# Side-chain swaps in a nanobody directed at ribonuclease P protein component 1

The target is ribonuclease P protein component 1 from a Candidatus Lokiarchaeota archaeon, a subunit of the enzyme that trims precursor tRNAs.

Target sequence: MKIKPRNIINQKLIGLRVQVLSVHNNLPKWEGLIIDETKNLFIISEKNKKKEIRIPKNGNLFRFYVKNKIIEVNGSLLIGRPEYRIKMKRKY

The modelled site centres on strands where hydrophobic L33, I35 and I43 lie among charged D36, E52 and R54. Loops contribute I14, T38 to N40, K50 and R81, and a helix supplies E83. The binder is a 121-residue nanobody, numbered sequentially rather than by an antibody scheme, with binding loops CDR1, CDR2 and CDR3.

Starting binder: QVQLVESGGGLVQPGGSLRLSCAASGIISDYYTMGWYRQAPGKQRELVARSYRSGYTKYADSVKGRFTISRDNDKSTVYLQMNSLKPEDTAVYYCNINQWRDDGRPISNSWGQGTQVTVSS

All structures and effects on binding described here are computed, not measured. Each mutant is compared with the parent sequence, meaning the best design up to that point. Swapped positions always belong to the binder.

## CDR2 and CDR3 at the strands and the N40 loop

Our calculations indicate that Y to L at position 56 strongly disfavors complex formation. In the parent sequence, this CDR2 tyrosine rests against target I35, whereas the mutant cannot be placed reliably. Leucine is also hydrophobic, so the broad face of the ring may be what matters.

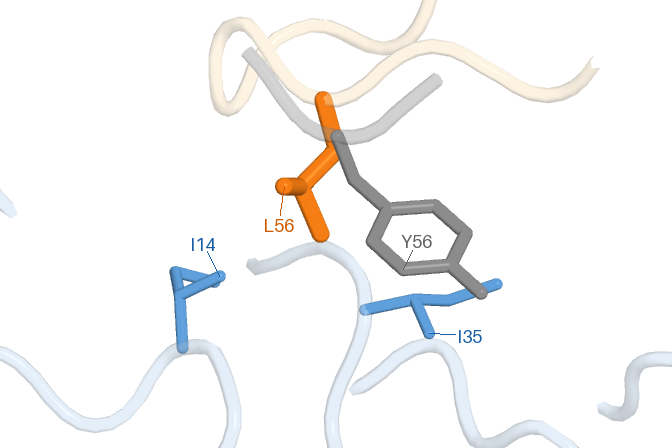
Y to L at position 56, with the old side chain in gray, the new one in orange, and target I14 and I35 in blue. Each close-up shows one of several predicted models, with close polar atoms joined by dashes; the text follows the consensus of the predictions, so the two can differ.

K to Q at position 58 gives what is predicted to be a much poorer binder than the parent sequence. This CDR2 lysine forms a salt bridge with target E52, which neutral glutamine cannot reproduce, and no dependable model of the complex emerges.

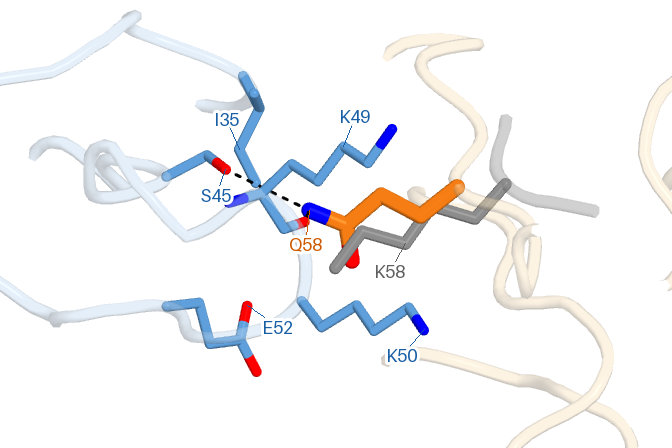
K to Q at position 58, with target I35, S45, K49, K50 and E52.

According to the prediction, the mutant combining K to R at position 58 with D to Y at position 102 binds worse than the parent sequence. Arginine keeps the charge but trades the bridge to target E52 for a hydrogen bond to target S45. In CDR3, tyrosine leans on target N40, to which the aspartate was hydrogen-bonded. Either swap could be responsible.

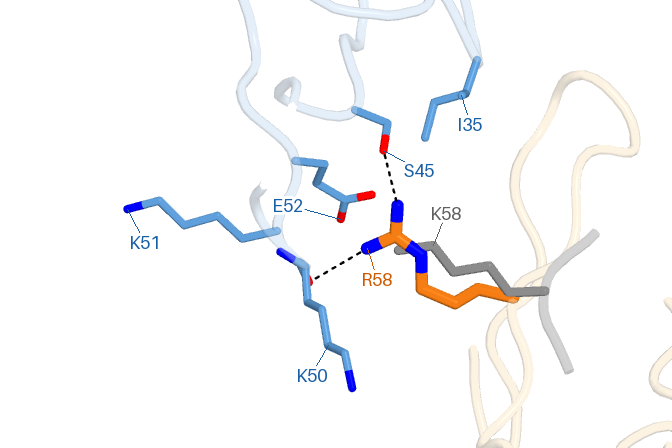
K to R at position 58, with target I35, S45, K50 and E52.

The mutant with K to L at position 58 is dropped, as it is predicted to bind worse. Leucine gives up the bridge to target E52 and finds no lasting partner. The penalty is smaller than with glutamine, a difference the contacts do not explain.

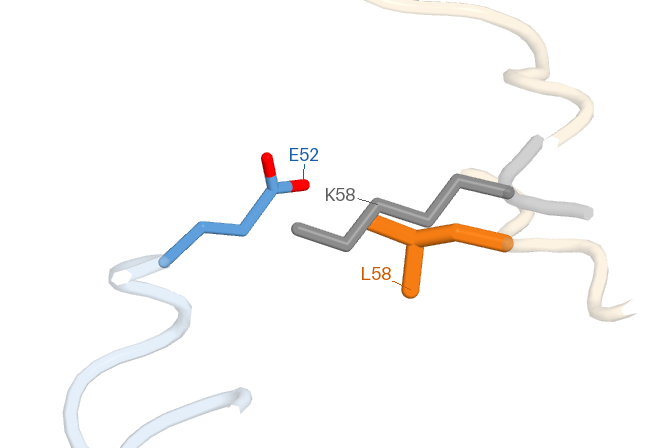
K to L at position 58, with target E52.

## CDR1 and CDR3 around target T38 and R81

With D to Y at position 30 in place, the binder is predicted to outbind the parent sequence, and the swap is carried forward. The CDR1 aspartate pairs with target R81, while tyrosine lies against both R81 and E83 and hydrogen-bonds to the latter. Binder D102 takes over the salt bridge to R81, and binder R53 no longer sits near that like charge, although binder G104 loses a backbone hydrogen bond to target R54. Broader packing and less repulsion plausibly account for the gain.

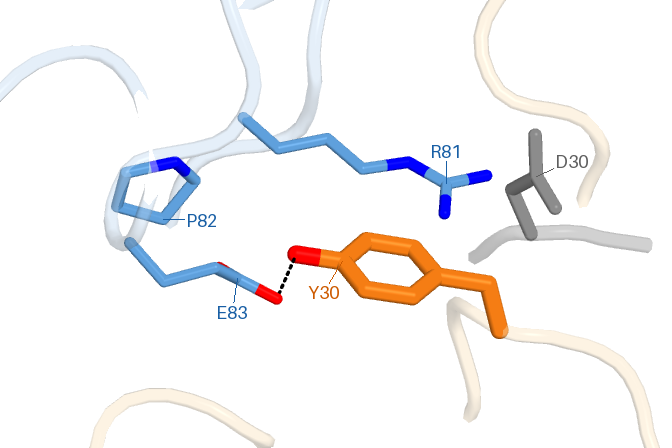
D to Y at position 30, with target R81, P82 and E83.

Our calculations indicate that D to Y at position 102, now made alone, strongly disfavors complex formation. In the new parent sequence, D102 bridges to target R81, touches K39 and hydrogen-bonds through its backbone to T38. The mutant's placement is uncertain, perhaps because tyrosine cannot supply the charge that pairs with R81.

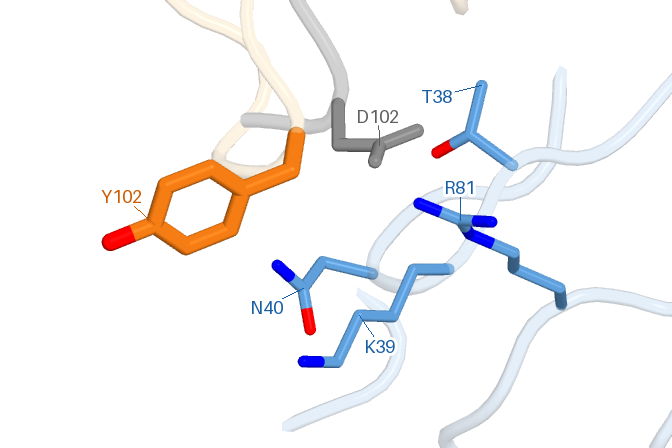
D to Y at position 102, with target T38, K39, N40 and R81.

Y to N at position 31 is expected to make a poorer binder than the parent sequence. This CDR1 tyrosine hydrogen-bonds to target D36 and covers D36, T38 and I43, but the shorter asparagine reaches only T38. Binder Y30 and D102 also lose contacts, suggesting that the ring helps seat both loops.

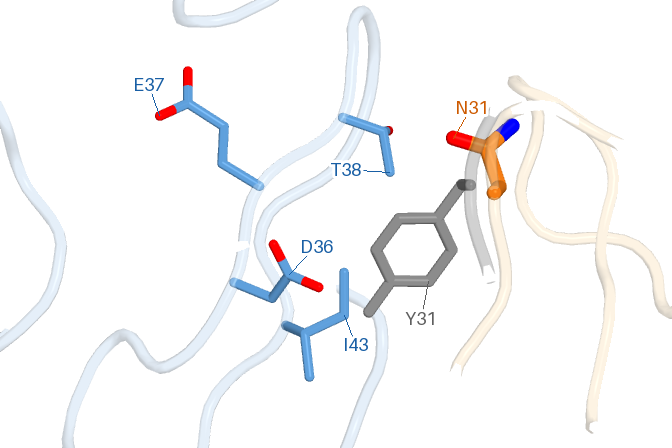
Y to N at position 31, with target D36, E37, T38 and I43.

## CDR2 around target I35

According to the prediction, the mutant with Y to R at position 56 binds far worse than the parent sequence. A flexible, charged side chain replaces the ring on target I35, and no convincing arrangement of the complex is found. Arginine is presumably a poor match for this nonpolar patch.

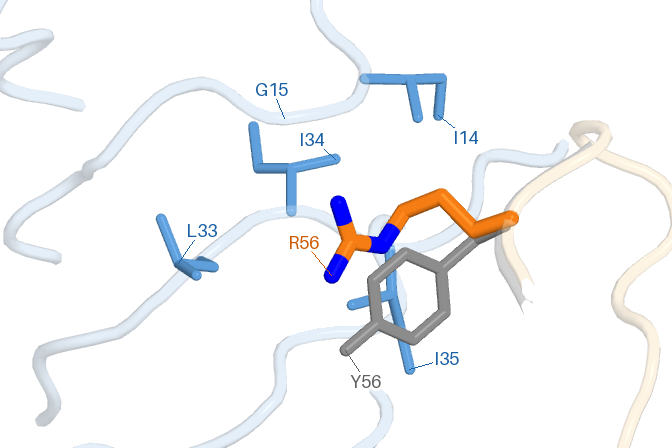
Y to R at position 56, with target I14, G15, L33 and I35.

The mutant with S to T at position 54 is dropped, with much weaker predicted binding. The serine nestles against target I14 and D36, hydrogen-bonds to the I35 backbone and uses its own backbone to bond with D36. Threonine retains a hydroxyl, so its extra methyl may crowd the site, though the mutant's model is too uncertain to show this.

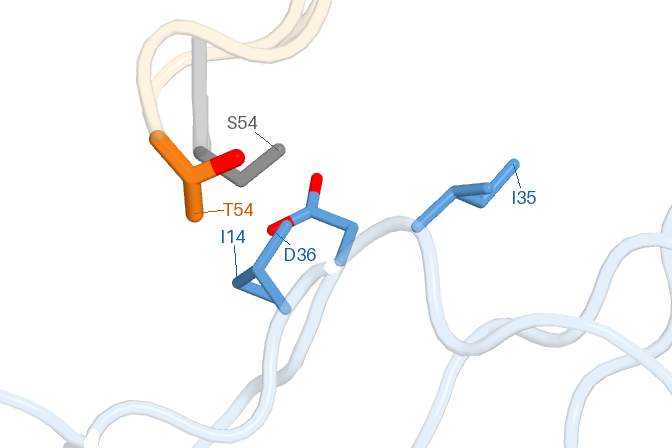
S to T at position 54, with target I14, I35 and D36.

With Y to Q at position 52 in place, the modelled binder falls far short of the parent sequence. The tyrosine spans target I35, D36 and E52 and hydrogen-bonds to E52, while the mutant has no well-defined binding mode. Glutamine can also form hydrogen bonds but probably lacks the necessary reach and flat surface.

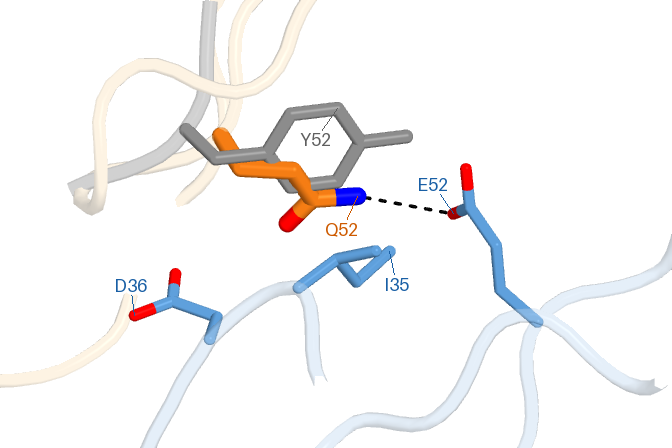
Y to Q at position 52, with target I35, D36 and E52.

Our calculations indicate that Y to W at position 56, together with R to S at position 105, favors complex formation, and both swaps enter the parent sequence. Tryptophan keeps the contact with target I35 and offers a larger ring. Position 105, in CDR3, has no persistent target contact before or after. An aromatic preference at 56 would fit the leucine and arginine results, but neither swap is tested alone.

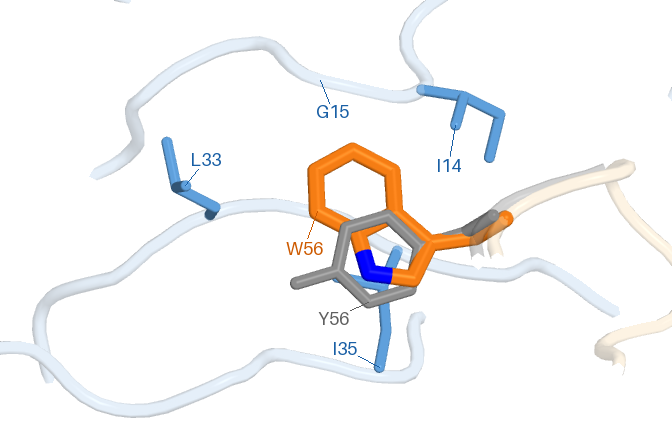
Y to W at position 56, with target I14, G15, L33 and I35.

## The loops facing target D36, R54 and E83

Y to N at position 30 with G to M at position 104 gives a predicted binder much poorer than the parent sequence. Asparagine abandons the tyrosine's contacts with target T38, R81 and E83. Methionine lies against target R54 and P56, replacing glycine's backbone hydrogen bond to R54, which is present again in this parent. Binder Y31 loses its hold on target D36 and I43, and new polar contacts from binder R53 and K58 apparently do not compensate. The cost cannot be assigned to one swap.

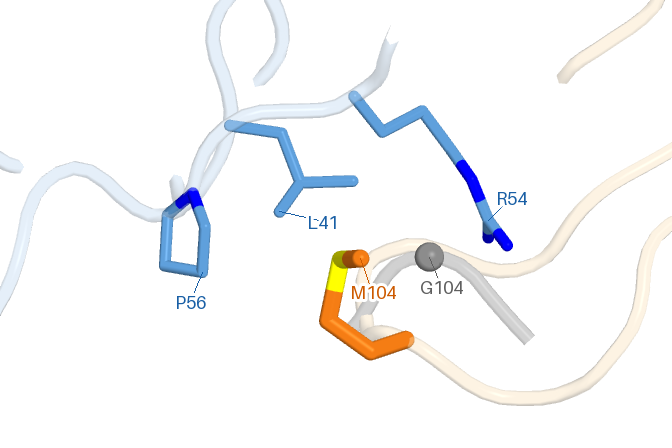
G to M at position 104, with target L41, R54 and P56.

According to the prediction, the mutant with Y to L at position 31 binds far worse than the parent sequence. Leucine still touches target T38 and I43 but neither contacts nor hydrogen-bonds to D36. Binder Y52 also loses its packing against D36, and binder S54 its backbone bond to it. As with asparagine, the result suggests that position 31 must reach this aspartate.

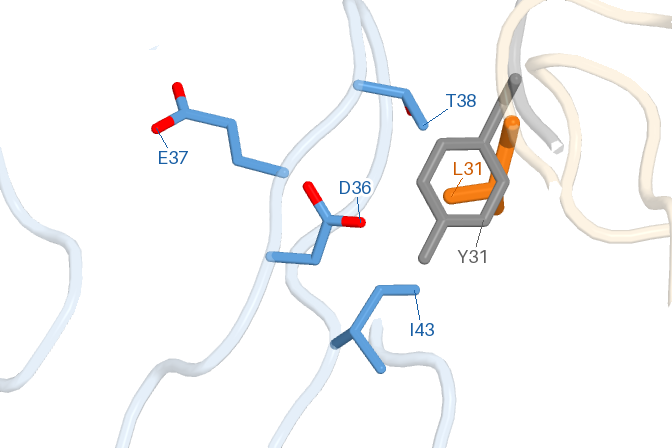
Y to L at position 31, with target D36, E37, T38 and I43.

The mutant with W to E at position 100 is kept as the new parent sequence, since it is predicted to bind better. The CDR3 tryptophan rests on target R54, whereas glutamate forms a salt bridge with it, so charge pairing seems more useful here than bulk. Binder D102 gains contacts with target T38 and the K39 backbone, and binder K58 bonds to the target K50 backbone. The bridge from binder R50 to target E52 is lost.

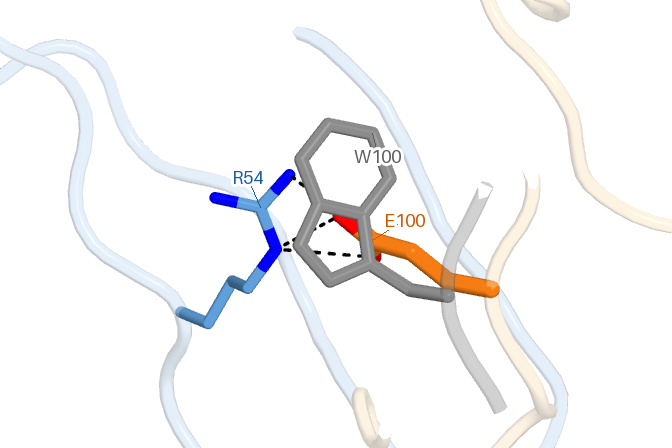
W to E at position 100, with target R54.

With Y to D at position 30 in place, the binder is predicted to underperform the parent sequence by a wide margin. This reversion restores the salt bridge to target R81 but removes the ring's packing and its hydrogen bond to target E83. Binder D102 also loses its bond to the target K39 backbone. With D102 already pairing with R81, another acid may add little.

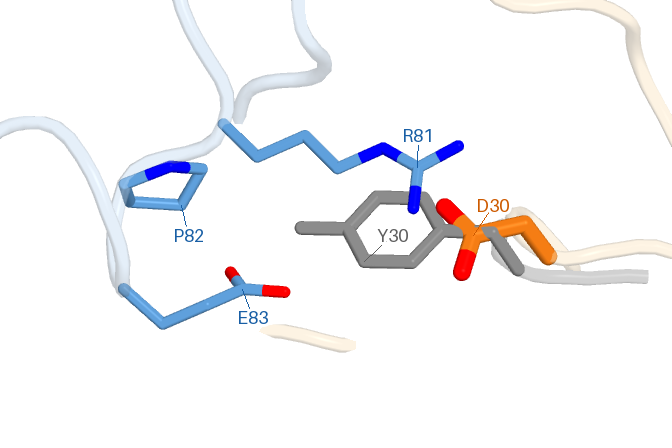
Y to D at position 30, with target R81, P82 and E83.

Our calculations indicate that Y to D at position 30, combined with W to T at position 56, strongly disfavors complex formation. Aspartate again engages target R81 but not E83. Threonine touches target I35 and hydrogen-bonds to its backbone, yet misses L33, which tryptophan now reaches. Binder K58 regains its bridge to target E52. Because the reversion is already very costly alone, the threonine's effect is unclear.

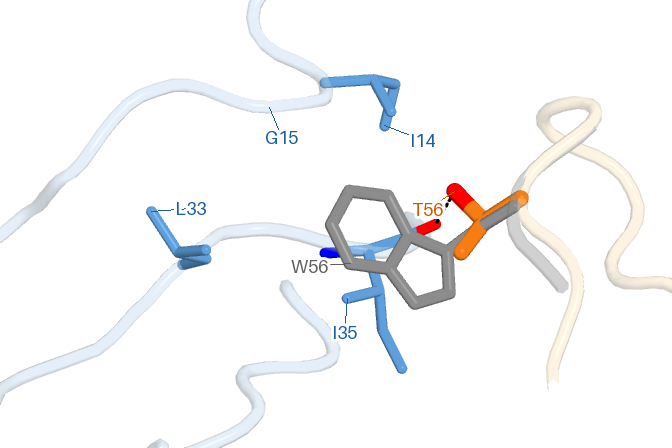
W to T at position 56, with target I14, G15, L33 and I35.

D to A at position 103 is expected to yield a much poorer binder than the parent sequence. This CDR3 aspartate only grazes target N40 and L41, yet without it the complex cannot be modelled with confidence. The contacts do not explain this, although a role in shaping the loop is possible.

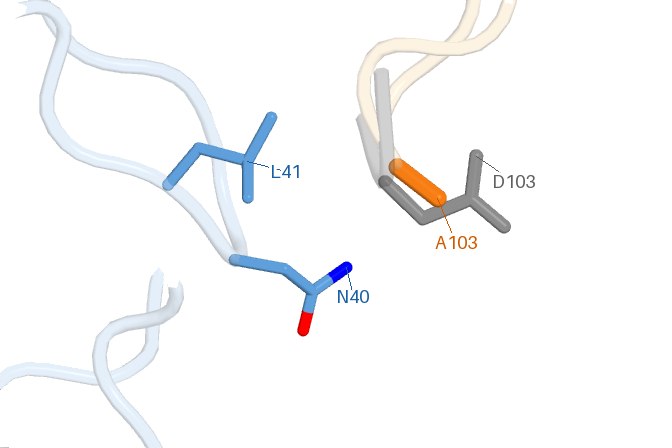
D to A at position 103, with target N40 and L41.

## The interface as a whole

The best design carries D to Y at position 30, Y to W at 56, W to E at 100 and R to S at 105. It is predicted to bind far better than the starting binder, through a confidently modelled interface.

Final binder: QVQLVESGGGLVQPGGSLRLSCAASGIISYYYTMGWYRQAPGKQRELVARSYRSGWTKYADSVKGRFTISRDNDKSTVYLQMNSLKPEDTAVYYCNINQERDDGSPISNSWGQGTQVTVSS

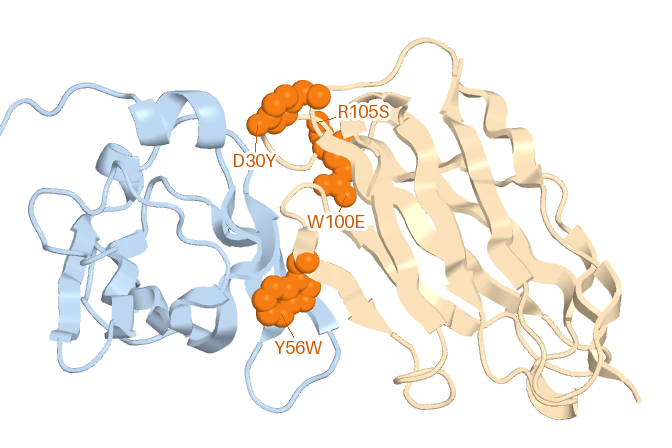
The final complex, with the target in pale blue, the binder in pale orange and side chains that differ from the start as orange spheres.

The predictions favor a binder that surrounds target I35 and D36 with tyrosines at positions 31 and 52, a small serine at 54 and an aromatic ring at 56. They also favor tyrosine at 30 against target R81 and E83, and acidic residues at 100 and 102 to pair with target R54 and R81. Lysine is preferred at 58, although it is tested only in the starting binder and its partner later shifts from target E52 to the K50 backbone.

The predictions argue against replacing the rings at 30, 31, 52 and 56 with nonaromatic side chains, adding a branch at 54, or removing the aspartates at 102 and 103, even though the latter makes little direct contact with the target.